Mutating a minibinder against a DUF2442 domain-containing protein

Target sequence: MSETLRSLTAVRHLDGHRLALTWGPGEEATVDFAPIVKIPPFRPLADTAVFAEVEVGDWGHSLVWPGEIEIGADSLWLDSLTAWGRDDTRAFLEWRLRNGLSLNGAAEALGLSRRTIAYYSGGRTVPRSILLACKGWDALKAA

Starting binder: QRIFVPDYKLMLKFSEKAQLAAVEFYKKYRKEYLKKNGKPITPSELRLRLSSKAKEFLEDFEKNN

Here is the predicted structure of the unmutated complex.
Amino acid sequence: MSETLRSLTAVRHLDGHRLALTWGPGEEATVDFAPIVKIPPFRPLADTAVFAEVEVGDWGHSLVWPGEIEIGADSLWLDSLTAWGRDDTRAFLEWRLRNGLSLNGAAEALGLSRRTIAYYSGGRTVPRSILLACKGWDALKAA
Amino acid sequence: QRIFVPDYKLMLKFSEKAQLAAVEFYKKYRKEYLKKNGKPITPSELRLRLSSKAKEFLEDFEKNN
Repeated sequence: MSETLRSLTAVRHLDGHRLALTWGPGEEATVDFAPIVKIPPFRPLADTAVFAEVEVGDWGHSLVWPGEIEIGADSLWLDSLTAWGRDDTRAFLEWRLRNGLSLNGAAEALGLSRRTIAYYSGGRTVPRSILLACKGWDALKAA
Repeated sequence: QRIFVPDYKLMLKFSEKAQLAAVEFYKKYRKEYLKKNGKPITPSELRLRLSSKAKEFLEDFEKNN
């Protein structure tokens, strides 16, 4: 639960390498996967007939294709947040992920309650002061 | 088994050679996790455990190759 950002419930192939992703709350986002087919192990997906065979993986934690190709849902959730203009939530989640911070870890890092971290991670507006604190934490860790 | 990358946009910033090396790194980690735990690691857990290391791995690989 605390490690998974959101679970996929459905996927629909649109055209080319575009997919419509449906998430647990029922929200839908369109994501263009054209960049991923440039990664060599993912090149079989350049064939749109193969790409169209996408399915939601176990528990909605990934997308899977024939050829044992899998993309984790967390990256797709971040892309969906961008598509919806929720850059504050995306920035906060990216900060947690790149630092390997669980909900408890982020709470400890910022001196906040686990509940507050869960609210920000779940889509509550993330104040500019909190995003600056994340950047400050990164800077202090690097020092 | 499965070809998986938790942060494909980060991967795209590096050479094709580094990308292949990272994929093999994730495969090895998943195999060892399965051996130790008797069940496969989930995509989210893999991302959480390895996210802080992914960039470092790719950067170190680029410097040395």

Every structure and binding outcome here is a computational prediction, not a measurement.

Q: The starting binder is the first reference. Its loop residue Pro6 makes a backbone hydrogen bond to target Ser75; in helix 3, Ser51 bonds to target Leu97's backbone and Lys55 has no steady partner. Is p.Pro6Phe, p.Ser51His, p.Lys55Tyr worth synthesizing for tighter binding?

A: Probably not; predicted binding looks unchanged, so the reference stays. Phe6 keeps the bond, His51 rests against Leu97 and Tyr55 reaches target Arg98. Hydrogen bonds lost at binder Tyr8 and Ser44 may offset the gains.

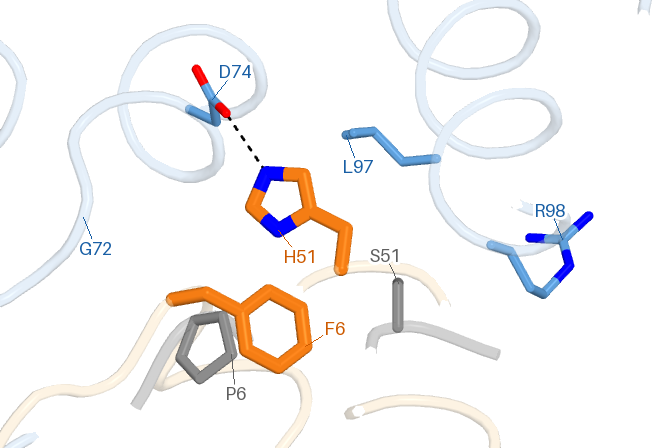
p.Ser51His and p.Pro6Phe (old side chains gray, new orange) with target Gly72, Asp74, Leu97 and Arg98 (blue). Throughout, dashed lines are the polar contacts of just the one model drawn; only those that persist from model to model count as bonds in the text.

Q: Binder Leu12 (helix 1) touches target Pro35 and Ile39, Gln19 and Leu20 (helix 2) cover Ile39 to Pro41, and Leu48 (helix 3) meets Glu3 and Gly100. What do p.Leu12Phe, p.Gln19Leu, p.Leu20Ile and p.Leu48Gln do to binding?

A: They are predicted to weaken it. No reliable binding position emerges, so contacts cannot say why.

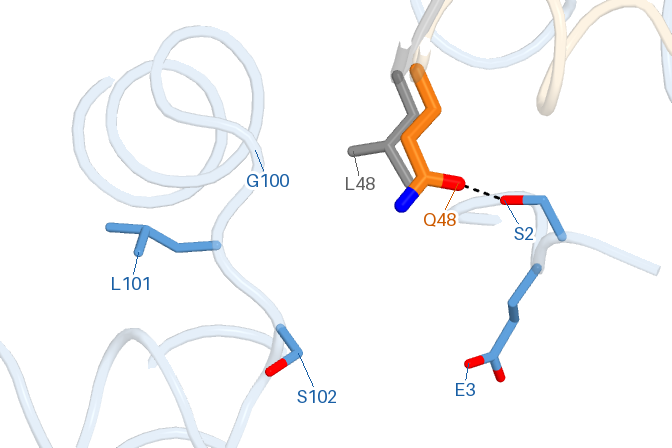
p.Leu48Gln with target Glu3, Gly100 and Leu101.

Q: Binder Gln19 touches target Ile39, Arg30 (helix 2) forms a salt bridge with Glu70, and Leu48 meets Glu3 and Gly100. Would p.Gln19Asn, p.Arg30Tyr, p.Leu48Arg be preferred over the reference?

A: No, the reference is predicted to bind better. The design's placement is uncertain, though losing Arg30's charge could contribute.

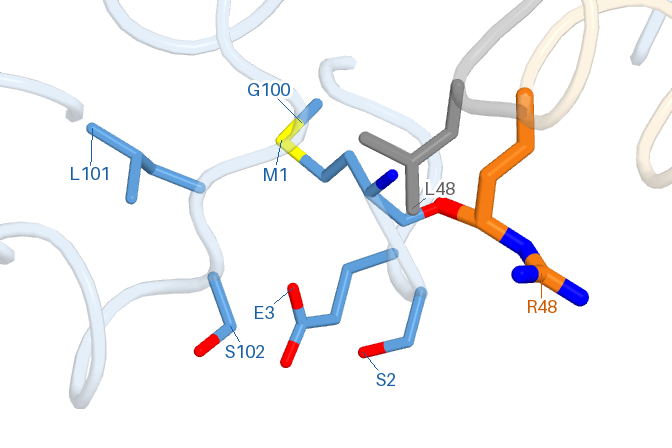
p.Leu48Arg with target Glu3, Gly100 and Leu101.

Q: Binder Val5 (strand) touches target Phe42, and Tyr8 (helix 1) lies against Ile36, Ile71 and Ser75 while hydrogen-bonding to Asp79. In helix 3, Leu48 meets target Glu3 and Gly100, and Ser52 grazes Leu97 to Gly100. Do p.Val5Trp, p.Tyr8Trp, p.Leu48His and p.Ser52Asp leave the target bound more firmly?

A: No, much less firmly in the prediction, with no dependable pose. The tryptophans may be too bulky here.

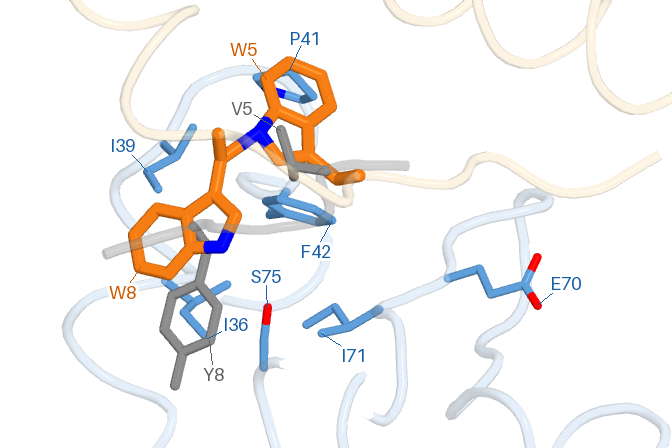
p.Tyr8Trp and p.Val5Trp with target Ile36, Phe42 and Ile71.

Q: Binder Met11 (helix 1) has no steady partner, Glu16 (helix 2) touches target Pro40 and pairs with Arg43, and Leu48 meets Glu3 and Gly100. Does p.Met11Pro, p.Glu16Tyr, p.Leu48Ser bind less well than the reference?

A: Yes, far less well by prediction, and its placement is unresolved. Proline may disrupt the helix, and tyrosine cannot replace a salt bridge.

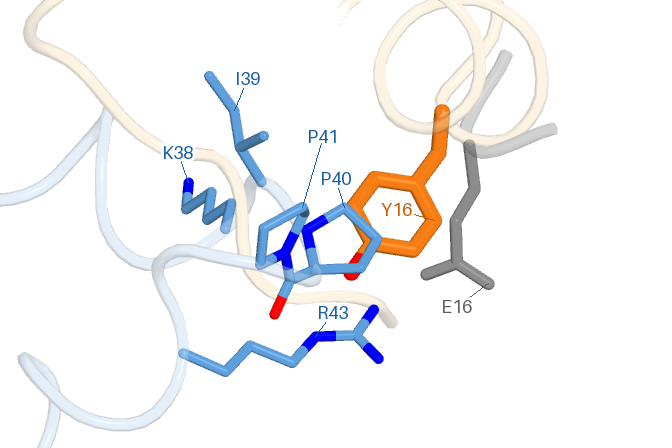
p.Glu16Tyr, overlaid on the reference pose, with target Pro40 and Arg43.

Q: Binder Pro6 bonds to target Ser75, and Lys9 (helix 1) pairs with Asp79 but sits near the like-charged Arg90. Binder Ser44 (helix 3) hydrogen-bonds to target Thr4 and Asp74, while Lys55 is unengaged. Verdict on p.Pro6Phe, p.Lys9Trp, p.Ser44Phe and p.Lys55Tyr?

A: Strongly beneficial in the prediction; this design becomes the reference. The pose shifts, with Phe6 making only light contact. Trp9 lies against target Ser75, Leu78, Glu94 and Leu97, Phe44 against Leu5 and His61, and Tyr55 against Arg98. Covering nonpolar surface and removing a charge repulsion probably help. Phe6 and Tyr55 brought no net gain earlier, which points toward Trp9 or Phe44 without isolating either.

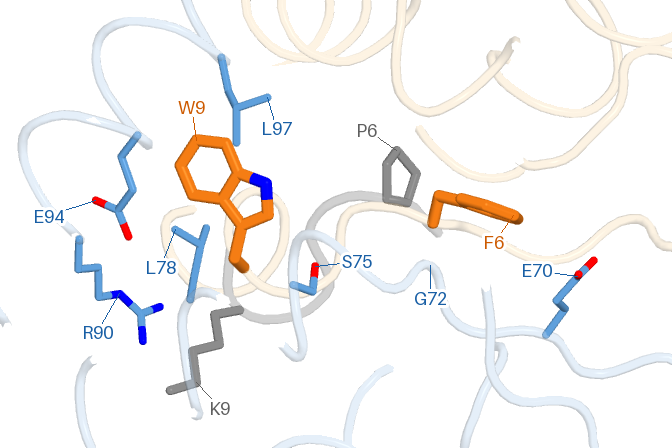
p.Lys9Trp and p.Pro6Phe with target Ser75, Leu78, Glu94 and Leu97.

Q: Binder Asp7 (loop) grazes target Ser75, Glu16 and Gln19 touch Pro40, and Glu16 also pairs with Arg43. Is p.Asp7Thr, p.Glu16Tyr, p.Gln19Asn worth synthesizing?

A: No, it is predicted to bind far worse. The binder adopts a different pose, where Thr7 and Asn19 lack steady partners and Tyr16 only brushes target Pro41. Lost support around target Pro40 may contribute.

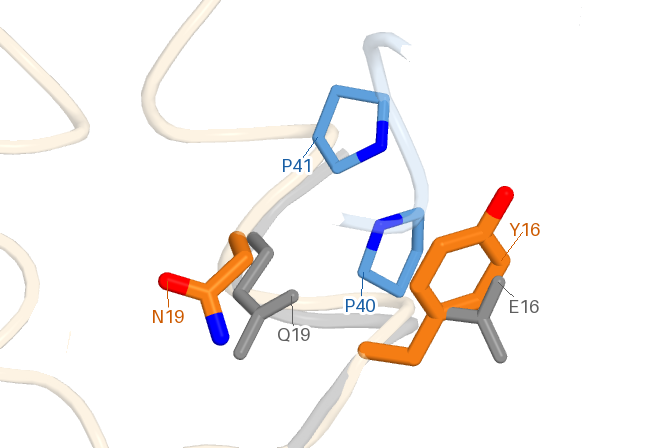
p.Glu16Tyr and p.Gln19Asn, with the old binder overlaid on the new pose, beside target Pro40 and Pro41.

Q: Binder Phe6 grazes target Glu70, Gly72 and Ser75, while Tyr8 nestles among Ile36, Ile71 and Leu76 and bonds to Ser75 and Asp79. Binder Trp9 covers target Leu78, Glu94 and Leu97, and Ser51 touches Leu97. What do p.Phe6Leu, p.Tyr8Ala, p.Trp9Leu and p.Ser51Tyr do to binding?

A: Predicted binding weakens sharply. In a shifted pose, Ala8 touches only target Phe42, Leu9 moves to Ile36 and Asp79, and Tyr51 reaches Leu97 and Arg98. The smaller side chains probably cannot fill the space the rings leave.

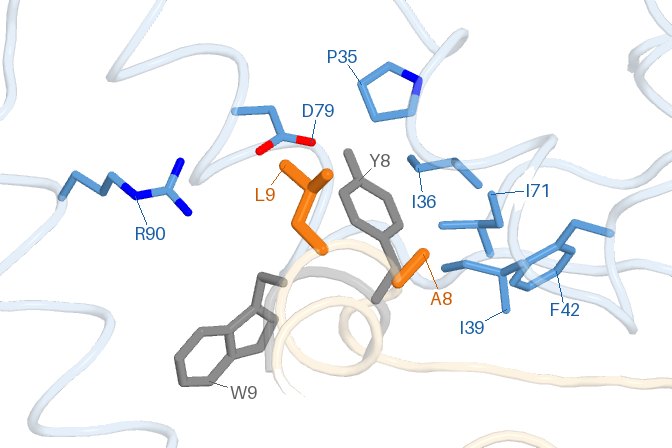
p.Tyr8Ala and p.Trp9Leu with target Ile36, Phe42 and Asp79.

Q: Binder Phe6 makes light contact around target Gly72, Tyr8 bonds to Ser75 and Asp79, and Pro43 (helix 3) grazes His61 and Glu70. Would p.Phe6Leu, p.Tyr8Phe, p.Pro43Arg be preferred over the reference?

A: No, the reference is predicted to bind far better. The design finds no convincing pose. Phe8 lacks tyrosine's hydrogen-bonding hydroxyl, which is one possible cause.

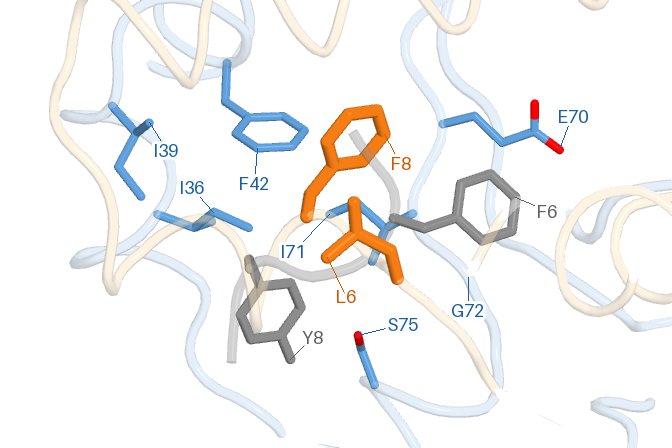
p.Tyr8Phe and p.Phe6Leu with target Ile36, Ile71 and Ser75.

Q: Binder Ile3 (strand) grazes target Glu68, Tyr8 bonds to Ser75 and Asp79, and Tyr55 touches Arg98. Binder Arg47 (helix 3) pairs with target Asp74 and hydrogen-bonds to His61 and Arg6's backbone. I'm curious: do p.Ile3Arg, p.Tyr8Phe, p.Arg47Phe and p.Tyr55Gln hold the target more firmly?

A: No, the predicted hold is much looser, and the pose uncertain. Phenylalanine cannot supply the side-chain bonds of Tyr8 or Arg47, which may matter.

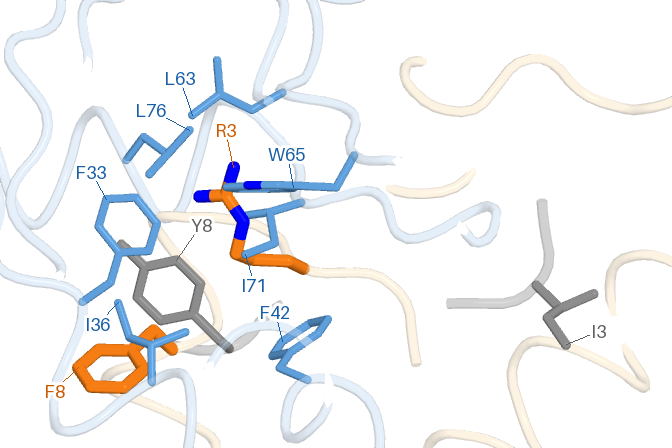
p.Tyr8Phe and p.Ile3Arg, overlaid on the reference pose, with target Phe33, Ile36, Phe42 and Ile71.

Q: Binder Gln1, at the chain's tip, brushes target Glu68, Tyr8 sits between Ile36 and Asp79, and Arg47 pairs with Asp74. Does p.Gln1Lys, p.Tyr8Met, p.Arg47Tyr bind less well?

A: Yes, much less well by prediction, without a trustworthy pose. Losing Tyr8's ring and hydroxyl, or Arg47's charge, could explain it.

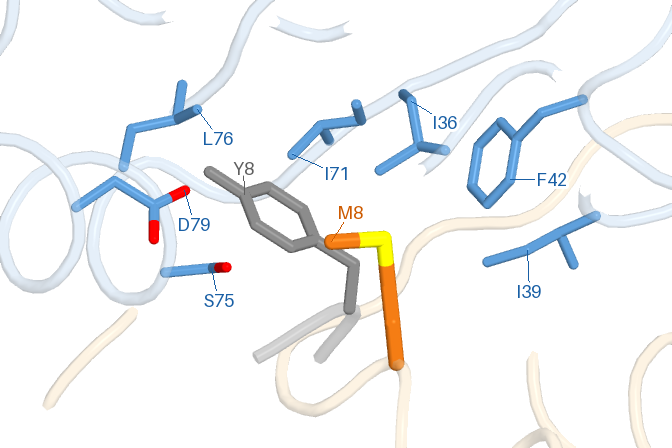
p.Tyr8Met with target Ile36, Ile71 and Asp79.

Q: Binder Phe4 (strand) touches target Glu68, Glu16 meets Pro40 and Arg43, and Tyr55 rests on Arg98. Verdict on p.Phe4Leu, p.Glu16Asp and p.Tyr55Gln?

A: Strongly detrimental in the prediction. Asp16 keeps its partners, Leu4 moves to target Glu70 and Ile71, and Gln55 loses Arg98. The pose shifts and binder Tyr8 gives up its Ser75 bonds, which may add to the cost.

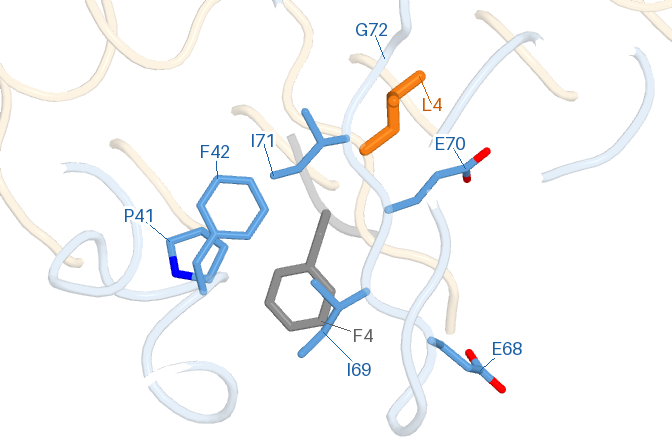
p.Phe4Leu with target Glu68, Glu70 and Ile71.

Q: Binder Leu12 touches target Ile39, Leu20 touches Pro40, and Phe44 covers Leu5 and His61. Is p.Leu12Arg, p.Leu20Phe, p.Phe44Ile worth synthesizing?

A: No, it is expected to bind far worse. Each new residue keeps the old partners, and Phe20 adds target Pro41, so the contacts do not explain the drop.

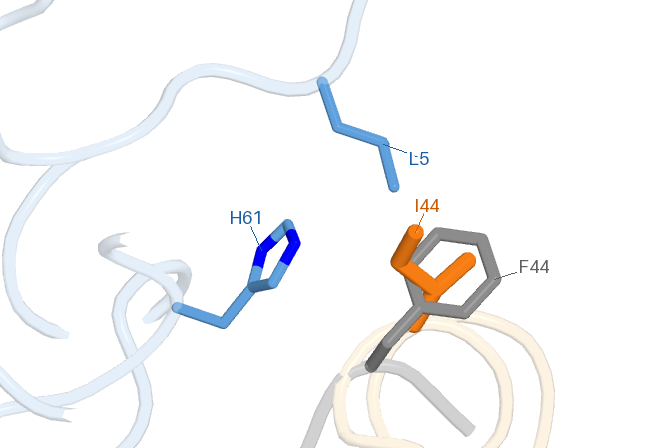
p.Phe44Ile with target Leu5 and His61.

Q: Binder Phe6 grazes target Glu70, Gly72 and Ser75, Lys13 (helix 1) pairs with Glu94, and Tyr55 touches Arg98. What do p.Phe6Met, p.Lys13Ala and p.Tyr55Asn do to binding?

A: They greatly weaken predicted binding. Met6 only brushes Ser75, while Ala13 and Asn55 lose their partners. These losses may underlie a shift in pose that also breaks binder Tyr8's bonds to Ser75.

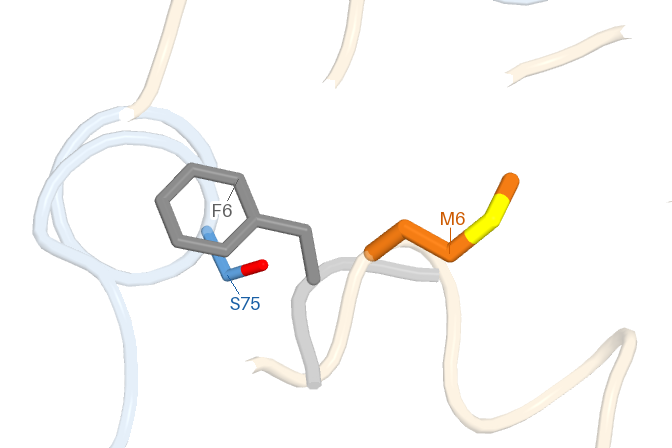
p.Phe6Met, with the old binder overlaid on the new pose, beside target Ser75.

Q: Binder Asp7 grazes target Ser75, Glu16 meets Pro40 and Arg43, and Ser51 touches Leu97. Would p.Asp7Phe, p.Glu16Asp, p.Ser51His be preferred over the reference?

A: Yes, it is predicted to bind better and becomes the reference. Phe7 still only grazes Ser75 and Asp16 loses steady contact, but His51 keeps Leu97 and hydrogen-bonds to target Asp74. That bond may help, although His51 is not tested alone and made no such bond in the earlier design that showed no net gain.

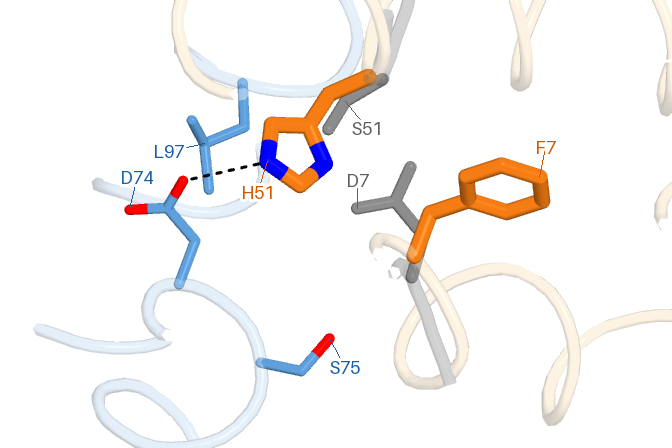
p.Ser51His and p.Asp7Phe with target Asp74, Ser75 and Leu97.

Q: Binder Val5 touches target Phe42 and pairs backbones with Glu70. Binder Tyr8 sits among target Ile36, Phe42 and Ile71, bonding to Ser75 and Asp79, and Arg47 bonds to Arg6, His61 and Asp74. Do p.Val5Thr, p.Tyr8Arg and p.Arg47Lys leave the target bound more firmly?

A: No, far less firmly in the prediction, with no settled pose. Polar side chains at positions 5 and 8 probably suit this nonpolar patch poorly, and lysine may not reproduce arginine's bonding network.

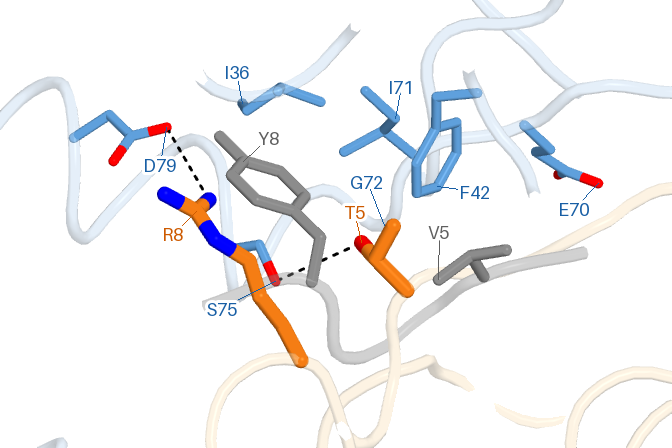
p.Tyr8Arg and p.Val5Thr with target Ile36, Phe42 and Asp79.

Q: Binder Phe6 lies on target Glu70 and Gly72 and bonds to Ser75, while Tyr8 spans Ile36 to Asp79. Binder Leu10 (helix 1) grazes target Arg98, and Phe44 covers Leu5 and His61. Does p.Phe6His, p.Tyr8Thr, p.Leu10Glu, p.Phe44Tyr bind less well?

A: Yes, far less well by prediction. Tyr44 keeps its partners, but His6 retains only Gly72 and Thr8 makes only glancing contacts. Glu10 approaches the like-charged target Glu94, whose salt bridge with binder Lys13 disappears. Lost packing and charge repulsion probably both contribute.

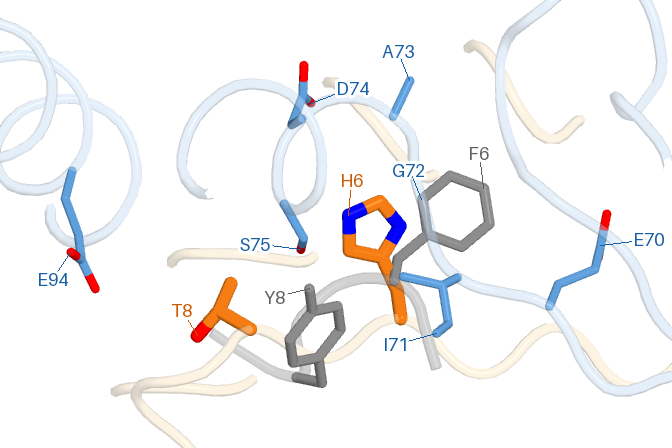
p.Tyr8Thr and p.Phe6His with target Gly72, Ser75 and Glu94.

The best design carries p.Pro6Phe, p.Asp7Phe, p.Lys9Trp, p.Glu16Asp, p.Ser44Phe, p.Ser51His and p.Lys55Tyr. It has a confidently modelled interface and is predicted to bind far better than the starting binder.

Final sequence: QRIFVFFYWLMLKFSDKAQLAAVEFYKKYRKEYLKKNGKPITPFELRLRLHSKAYEFLEDFEKNN

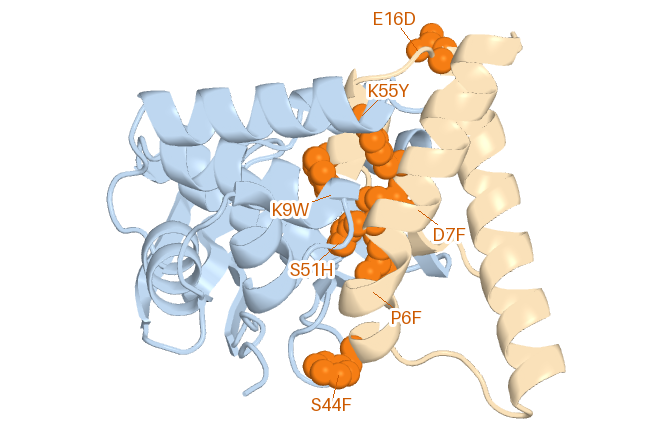
The final complex, with the target pale blue, the binder pale orange and side chains that differ from the start as orange spheres.

Because mutations always come in groups, advice on single positions is inference. The predictions favor a binder strand that pairs with the backbone of target Glu68 and Glu70, with nonpolar Val5 against Phe42. They favor tyrosine at binder position 8, its ring among target Ile36, Phe42 and Ile71 and its hydroxyl toward Asp79; every design replacing it fares far worse. Large aromatics suit binder position 9, against target Leu78 and Leu97, position 44, against Leu5 and His61, and position 55, against Arg98. Binder Arg47 and His51 offer polar partners to target Asp74, and Lys13 complements Glu94.

The predictions disfavor replacing binder Tyr8 or Arg47, shrinking the rings at positions 6, 9, 44 and 55, putting proline inside helix 1, and placing a negative charge beside target Glu94.